Researcher: A glutamate juts from a helix of our target, the YopX family protein from the Bacillus subtilis group, and a 68-residue minibinder is modelled against it.

The target sequence is: MNTAYRVWDGENMHYGDDVNLTLFIRDKVWTLYKDSAGLCPDIVASSQDGKSVLMWGTGLKDKSLYDGDIVKYGTFNYQKGVICYDTHQATFKIVPVLFYLENAGNGGWTGNSIRKTVPLKVIGDVYQNSELLVGVK

The starting binder is: QRFFSEPQIEHRKRNAVNIMRRILEALGVPDAEARLERFKRAIEAPGSDLEEALRVFLRELRELERRQ

Folding the sequences together gives this model.
Amino acid sequence: MNTAYRVWDGENMHYGDDVNLTLFIRDKVWTLYKDSAGLCPDIVASSQDGKSVLMWGTGLKDKSLYDGDIVKYGTFNYQKGVICYDTHQATFKIVPVLFYLENAGNGGWTGNSIRKTVPLKVIGDVYQNSELLVGVK
Amino acid sequence: QRFFSEPQIEHRKRNAVNIMRRILEALGVPDAEARLERFKRAIEAPGSDLEEALRVFLRELRELERRQ
């Protein structure tokens, strides 16, 4: 596995390092399967189910960061941001929460580079912890 | 919005509604659907500014969180 992933199925988060999961991708459609006691695996999520979201890991060494993570970042800092992909520069960025909201989740180009010298801490994600997008916590 | 096509504008509006719905659900507010409907109307109004509507609604959500 050269790229980590996770899938939000509308209710639960599934991380791709679970050995019972298989992510199948074909023709711009993806389906997440999970091993079962039966002959056929269970479908857990799909790009076609109207609710599920596939999120890629950033691939940064020494960091376990995914698209959609909510982070605290900065020197002595307590700023909140969201990890988002910037399609203009083809890389992941830290987008301040206000810019994330103002761009309806599509604000990767407004973000700052993820610098290894700047402290950062994951405090949740936009699907499981969306209350963190509103001020205090 | 002057730099977006009609389909792009509609996509951003749908995303905004989905984000606001998730926040309202996470906060557990009792009138979540009514609040969401007012937000939808605000972003569909003629001459509306999506970013300003988001800022106004976010301010309301912060107030709700503080009272809980």
């Amino acid at each position: 596995m050269n790229t980590a992933y996770r899938v939000w199925d509308g209710e639960n988060m599934h991380y791709g390092d679970d050995v019972n999961l298989t992510l199948f991708i074909r023709d711009k459609v993806w389906t997440l399967y999970k091993d079962s006691a039966g002959l056929c695996p269970d479908i857990v999520a799909s790009s076609q189910d109207g609710k599920s979201v596939l999120m890629w890991g950033t691939g940064l060494k020494d960091k376990s960061l995914y698209d959609g993570d909510i982070v605290k970042y900065g020197t002595f800092n307590y700023q909140k941001g969201v990890i988002c992909y910037d399609t203009h520069q083809a890389t992941f960025k830290i987008v301040p929460v206000l810019f994330y909201l103002e761009n309806a989740g599509n604000g990767g180009w407004t973000g700052n580079s993820i610098r290894k010298t700047v402290p950062l801490k994951v405090i949740g994600d936009v699907y499981q912890n969306s209350e963190l997008l509103v001020g205090v916590k | 919005q002057r730099f977006f096509s009609e389909p792009q504008i509609e996509h951003r509006k749908r995303n905004a509604v989905n984000i606001m719905r998730r926040i309202l659900e996470a906060l557990g507010v009792p009138d979540a659907e009514a609040r969401l409907e007012r937000f939808k109307r605000a972003i569909e109004a003629p001459g509306s500014d999506l970013e300003e509507a988001l800022r106004v609604f976010l301010r309301e959500l912060r107030e709700l969180e503080r009272r809980q």

How do they meet?

Modeller: That glutamate is the target's Glu102. The binder's third helix lies against it and the target's Leu101 and Val134, while its first helix reaches the target's Ala104, Tyr127 and the stretch from Ser130 to Val134. All structures and outcomes here come from computation, not from experiment.

Researcher: With the start as the running best, what do Arg22Glu, Glu51Gly and Leu61Ala do to the binder?

Modeller: They are predicted to be strongly damaging. Arg22 lay against the target's Tyr127, Glu51 against its Glu102 and Leu61 against its Val134, and the variant has no reliable placement. A charge reversal, a helix-loosening glycine and a smaller hydrophobic side chain could each contribute.

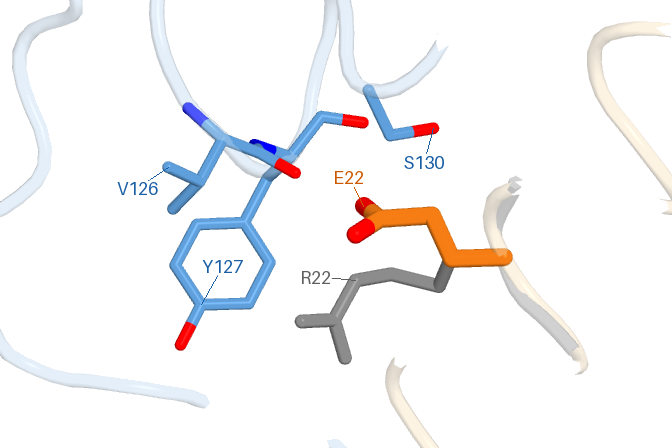
Arg22Glu is overlaid on the earlier pose, with the old side chain gray, the new one orange, and target Val126, Tyr127 and Ser130 blue. Throughout, dashed lines are the polar contacts of just the one model drawn; the text goes by what most predictions agree on, which may be fewer bonds.

Researcher: What about Ala16Phe, Ile23Thr and Leu58Phe?

Modeller: This variant is predicted to be severely damaging, and its docking is uncertain. Ile23 nestled among the target's Ser130, Leu133 and Val134, a largely nonpolar patch that threonine may suit less well. The phenylalanines might also crowd the target's Ala104 and Leu101.

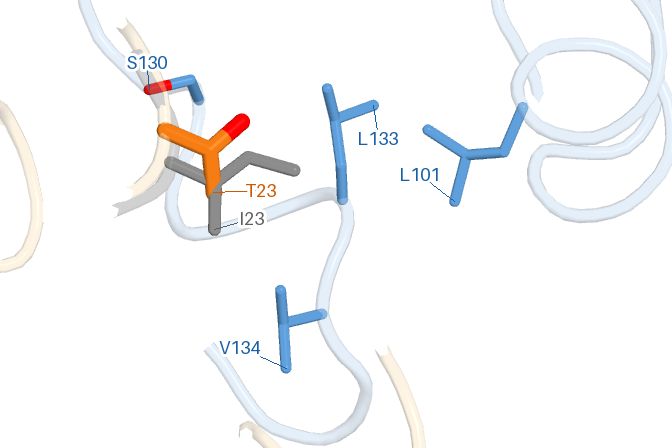
Ile23Thr is laid onto the earlier pose beside target Leu101, Ser130, Leu133 and Val134.

Researcher: And Arg62Glu alone?

Modeller: It is predicted to be tolerated, with essentially no change, so the start remains the running best. Either side chain on the third helix rests against the target's Val134, suggesting that this contact cares little about charge.

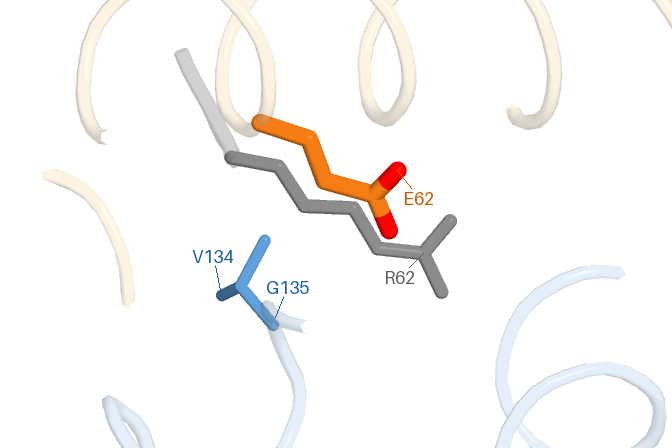
Arg62Glu is shown with target Val134 and Gly135.

Researcher: How do Arg22Ile and Glu65Asp fare?

Modeller: The pair is predicted to be strongly damaging, and no dependable pose emerges. Arg22 reached the target's Tyr127, and Glu65 its Val134. Both replacements are shorter and less favorable in a helix, so either reach or helix stability may suffer.

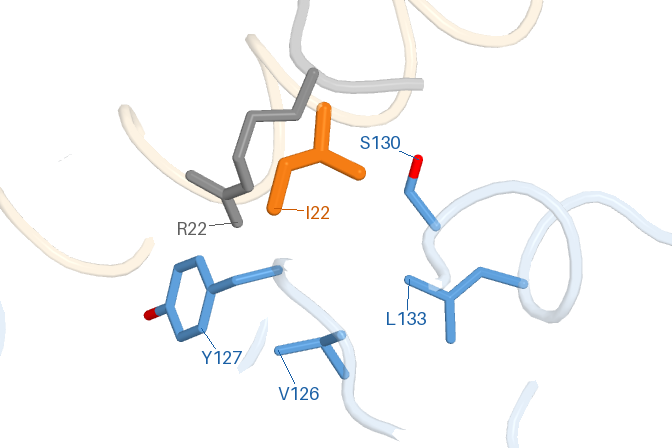
Arg22Ile appears beside target Val126, Tyr127, Ser130 and Leu133.

Researcher: What happens with Asn15Tyr and Arg55Ser?

Modeller: Heavy damage is predicted, with the binder's position unresolved. Serine cannot reproduce the salt bridge from Arg55 to the target's Glu102, and tyrosine needs more room than Asn15 did against the target's Ala104. Either could be responsible.

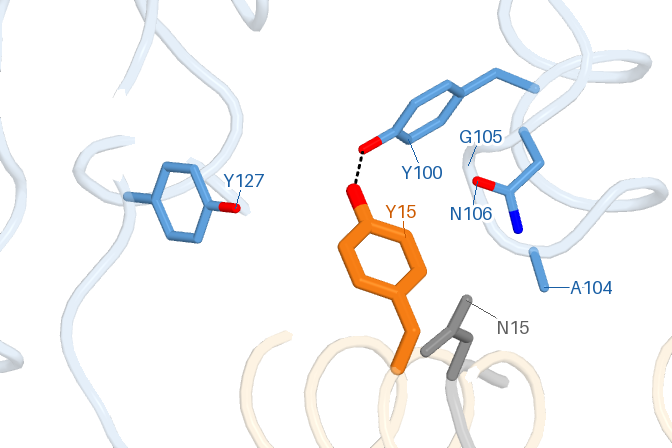
Asn15Tyr is drawn with target Tyr100, Ala104, Gly105, Asn106 and Tyr127.

Researcher: And Glu6Pro, Pro7Ala and Ile23Val?

Modeller: These are predicted to be damaging, and the pose is in doubt. Binder positions 6 and 7 had no consistent contact, though moving a proline could alter the beginning of the first helix. Valine trims a carbon from the side chain that met the target's Leu133 and Val134, perhaps loosening that fit.

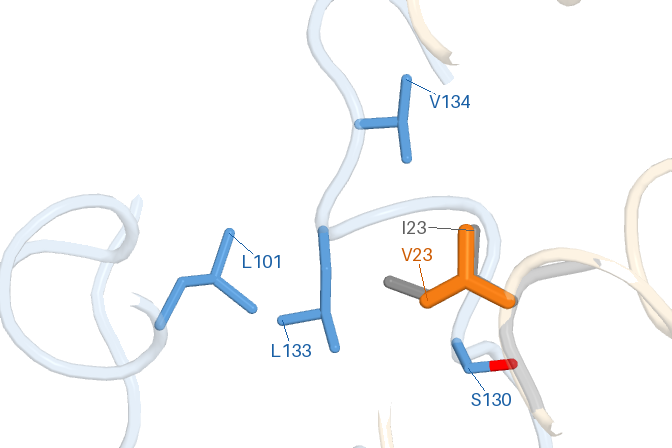
Ile23Val is superimposed on the earlier pose near target Leu101, Ser130, Leu133 and Val134.

Researcher: What do Val17Ala and Leu58Val give?

Modeller: They are predicted to be advantageous, and both enter the running best. Val58 touches the target's Leu101 as leucine did, while position 17 makes no lasting contact before or after. The contacts don't explain the gain, although alanine generally suits a helix better than valine.

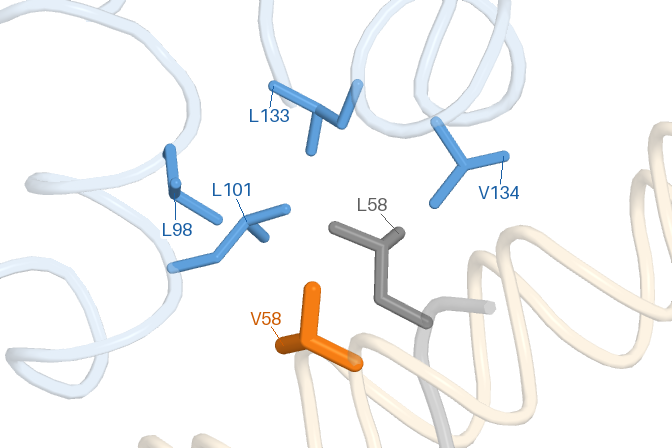
Leu58Val is shown with target Leu98, Leu101, Leu133 and Val134.

Researcher: On that background, what about Leu54Thr?

Modeller: This edit is predicted to be strongly advantageous and is carried forward. Leucine met the target's Glu102, whereas threonine meets its Leu101 too. The binder's Leu27 also gains the target's Glu131, while Glu51 sits close to the like-charged Glu102. Val58 loses the target's Leu101, Glu65 loses its Val134, and Asn15 loses a hydrogen bond to its Ala104 backbone. A smaller residue at 54 may let the third helix settle more favorably.

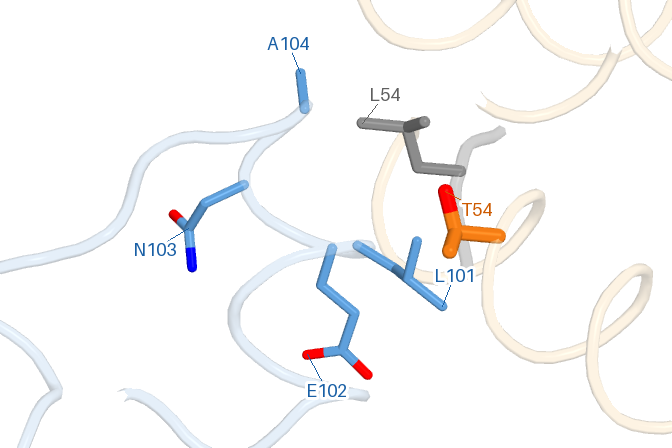
Leu54Thr appears with target Leu101, Glu102, Asn103 and Ala104.

Researcher: How about Asn15Phe, Arg22Val and Glu51Tyr?

Modeller: Together they are predicted to be severely damaging, leaving no trustworthy pose. Tyrosine removes the negative charge beside the target's Glu102, but any benefit may be outweighed by its bulk, by phenylalanine near the target's Ala104, or by taking arginine away from its Tyr127.

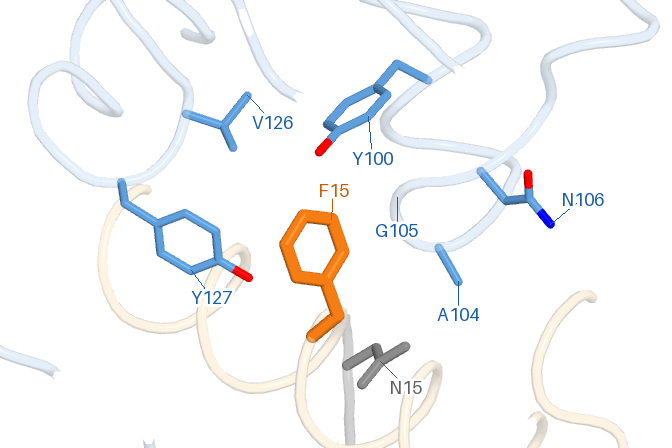
Asn15Phe is drawn near target Tyr100, Ala104, Asn106 and Tyr127.

Researcher: And Arg22Tyr with Leu50Phe?

Modeller: That combination is predicted to be strongly damaging. Tyr22 keeps the target's Tyr127 and a backbone hydrogen bond to its Ser130, adding a hydrogen bond to its Trp8. Phe50 leans on the target's Ala104, which leucine only grazed. However, the pose shifts: Asn15 and Ile19 leave Ala104, and Ile23 leaves Ser130. The new contacts may come at the expense of a better overall seating.

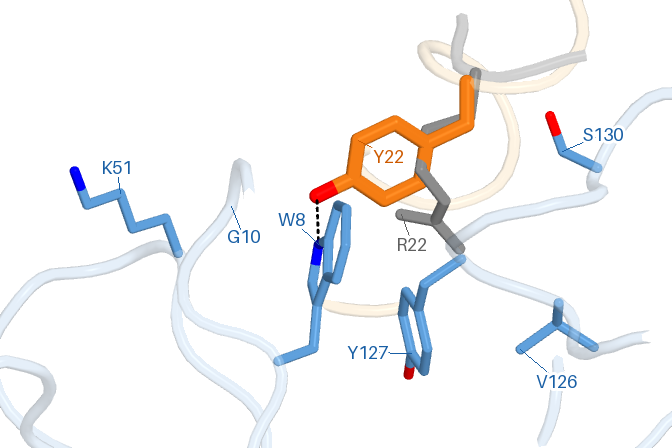
Arg22Tyr is shown with target Trp8, Val126, Tyr127 and Ser130.

Researcher: What follows from Leu27Ala and Arg62Gln?

Modeller: Severe damage is predicted, and the binder cannot be placed with confidence. Leu27 covered the target's Glu131 and Val134, which alanine probably cannot span. Arg62, in the running best, hydrogen bonds to the backbone of that valine, so its replacement may matter too.

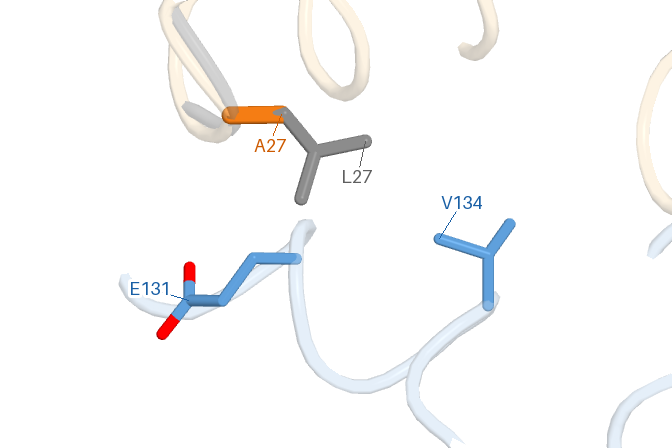
Leu27Ala is overlaid on the earlier pose beside target Glu131 and Val134.

Researcher: What about Ala16Ile, Ile19Val and Arg55His?

Modeller: The set is predicted to be strongly damaging. Ile16 gains fuller contact with the target's Leu101 and Ala104, but Val19 gives up Ala104 and merely brushes nearby residues. His55 forms a hydrogen bond to the target's Glu102 in place of the salt bridge. Mostly uncharged, histidine is plausibly a poorer partner for glutamate, though its effect isn't isolated.

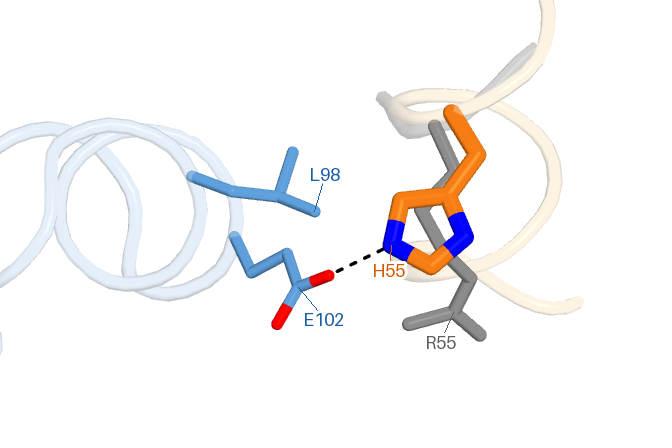
Arg55His appears with target Leu98 and Glu102.

Researcher: And Ile19Leu, Arg22Asn and Glu65Asn?

Modeller: They are predicted to be heavily damaging. Leu19 adds the target's Tyr100, and Asn65 meets its Val134. Asn22 retains the backbone hydrogen bond to the target's Ser130 but loses its Tyr127, while Asn15 and Leu27 lose their packing on the target's Ala104 and Glu131. Those losses may outweigh the additions.

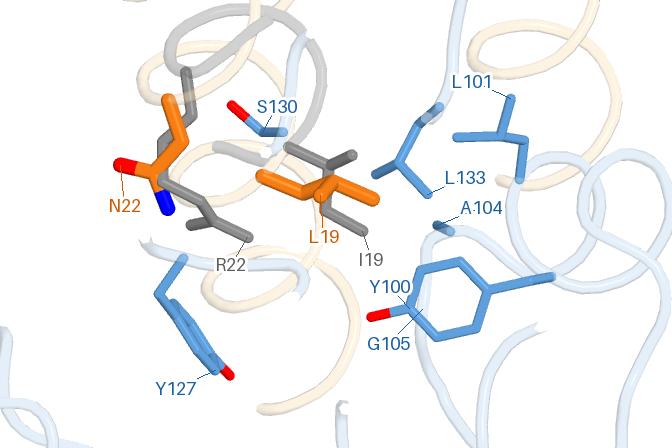
Ile19Leu and Arg22Asn are drawn with target Tyr100, Ala104, Tyr127 and Ser130.

Researcher: How do Ala16Phe, Ile23Asn and Leu50Tyr fare?

Modeller: This variant is predicted to be severely damaging and finds no convincing pose. Asparagine puts a polar amide where Ile23 met the target's hydrophobic Leu133 and Val134. The aromatic rings may also be too large for positions that only skimmed the target's Ala104.

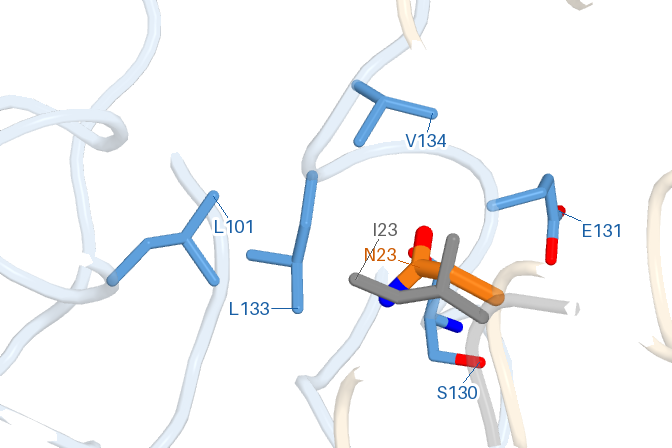
Ile23Asn is laid onto the earlier pose near target Ser130, Glu131, Leu133 and Val134.

Researcher: What do Ala26Glu and Glu51Asp do?

Modeller: The prediction is that they are strongly damaging, with the docking unsettled. Ala26 sat against the target's Glu131, so glutamate there could bring both crowding and repulsion. Asp51 keeps a negative charge at the position facing the target's Glu102.

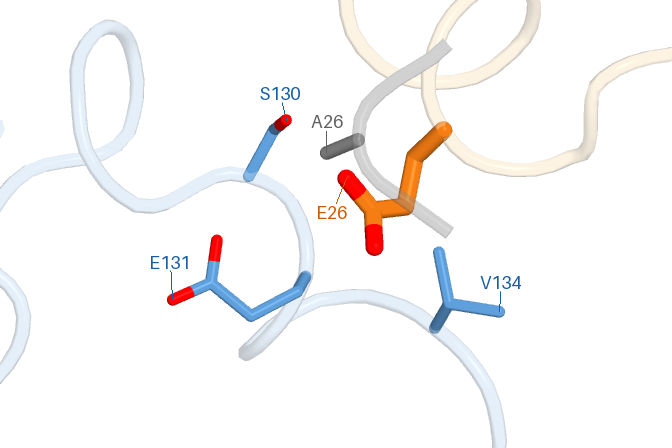
Ala26Glu is shown beside target Ser130, Glu131 and Val134.

Researcher: And Ala42Asp by itself?

Modeller: It is predicted to be severely damaging, with no reliable pose. Ala42, on the binder's second helix, had no regular target contact, so the interface offers no explanation. Aspartate might destabilize that helix or its packing within the binder.

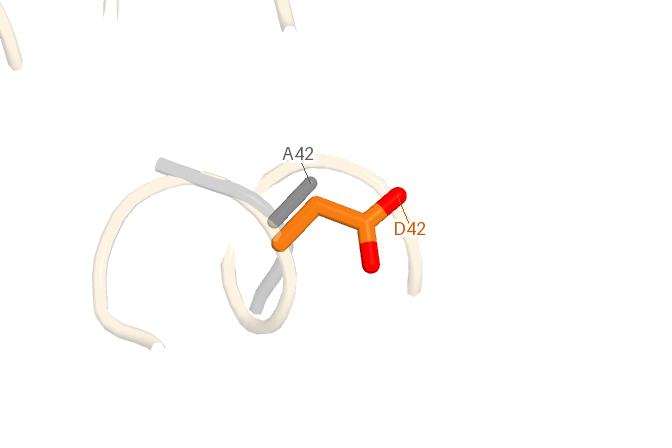
Ala42Asp is overlaid on the earlier pose, with no target residue near enough to draw.

Researcher: What about Glu51Ala, Arg62Glu and Glu65Leu?

Modeller: These are predicted to be advantageous, and all three join the running best. Ala51 still touches the target's Glu102, presumably with less repulsion. Position 62 trades a hydrogen bond to the target's Val134 backbone for one to its Gly135 backbone, and Leu65 only grazes Val134. Ala16 and Ala26 gain the target's Ala104 and Ser130, while Ile19 loses the former and Arg22 its hydrogen bond to the latter. Arg62Glu alone was neutral on the starting design, which makes charge relief at 51 a plausible but unproven cause.

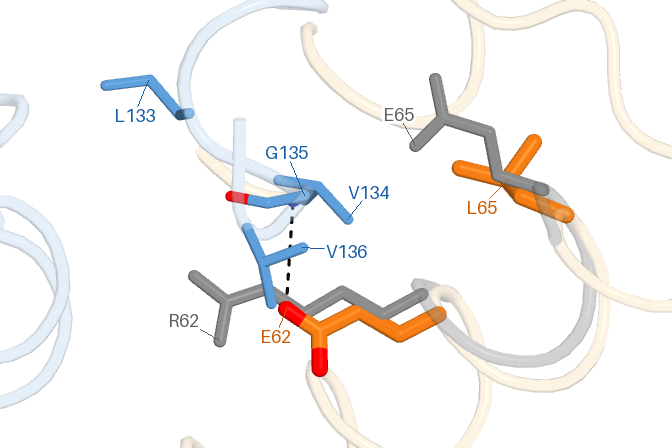
Arg62Glu and Glu65Leu appear with target Leu133, Val134, Gly135 and Val136.

Researcher: How do Arg12Thr, Ala16Tyr and Ala26Arg compare?

Modeller: They are predicted to be strongly damaging, and the placement becomes uncertain. Arg12 and Ala16 both lay against the target's Ala104, and Ala26 against its Ser130 and Glu131. Although arginine would complement that glutamate's charge, both alanine sites may lack room for large side chains.

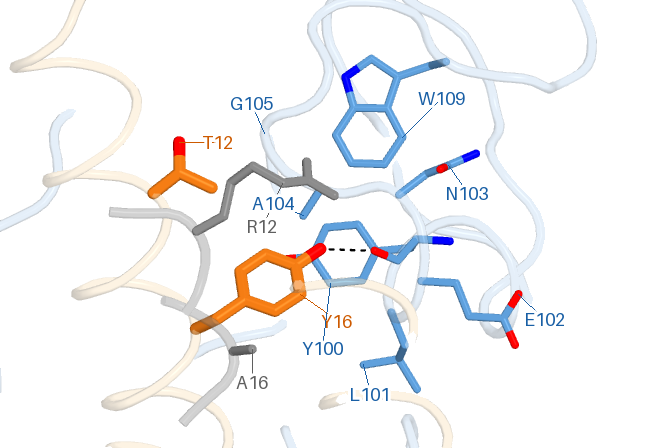
Ala16Tyr and Arg12Thr are drawn with target Tyr100, Leu101, Glu102, Ala104 and Trp109.

Researcher: And Glu62Tyr?

Modeller: That edit is predicted to be damaging. Tyrosine still rests on the target's Gly135 but loses the hydrogen bond to its backbone, while Ile19 regains the target's Ala104. The missing bond may account for the decline in this setting.

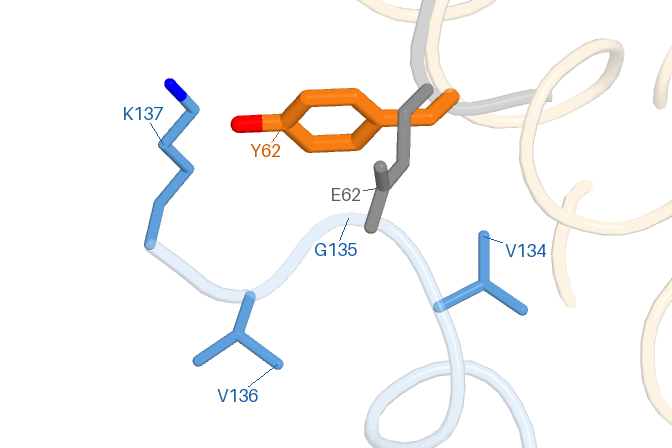
Glu62Tyr is shown with target Val134, Gly135, Val136 and Lys137.

Researcher: Which design is best overall?

Modeller: The one carrying Val17Ala, Glu51Ala, Leu54Thr, Leu58Val, Arg62Glu and Glu65Leu. Together these edits are predicted to be strongly advantageous over the start, and the interface is modelled with confidence.

Its sequence is: QRFFSEPQIEHRKRNAANIMRRILEALGVPDAEARLERFKRAIEAPGSDLAEATRVFVRELEELLRRQ

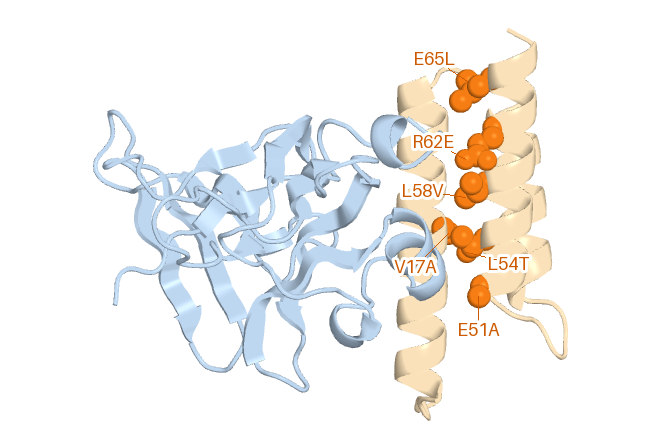
The whole final complex shows the target in pale blue and the binder in pale orange, with side chains that differ from the start as orange spheres.

Researcher: So what does this target want from a binder?

Modeller: Around the target's Leu101 and Glu102, the predictions favor a compact threonine at binder position 54, the only gain traced to a single edit, alongside a positive Arg55 for the salt bridge and a small, neutral Ala51. At the target's Leu133 and Val134 they favor hydrophobic cover from Ile23 and Leu61, with Leu27 against its Glu131 and a residue at 62 that can hydrogen bond to the loop backbone.

Along the first helix, they favor a long Arg22 against the target's Tyr127, Arg12 and Asn15 by its Ala104, and small alanines at 16 and 26. Ahead of that helix, Arg2 rests on the target's Trp109. The predictions disfavor polar residues at 23, bulk at 15, 16, 26 or 50, replacing Arg22 or Arg55, and aspartate at 42, away from the interface. Most of these preferences are inferred from combined edits, so each is less certain on its own.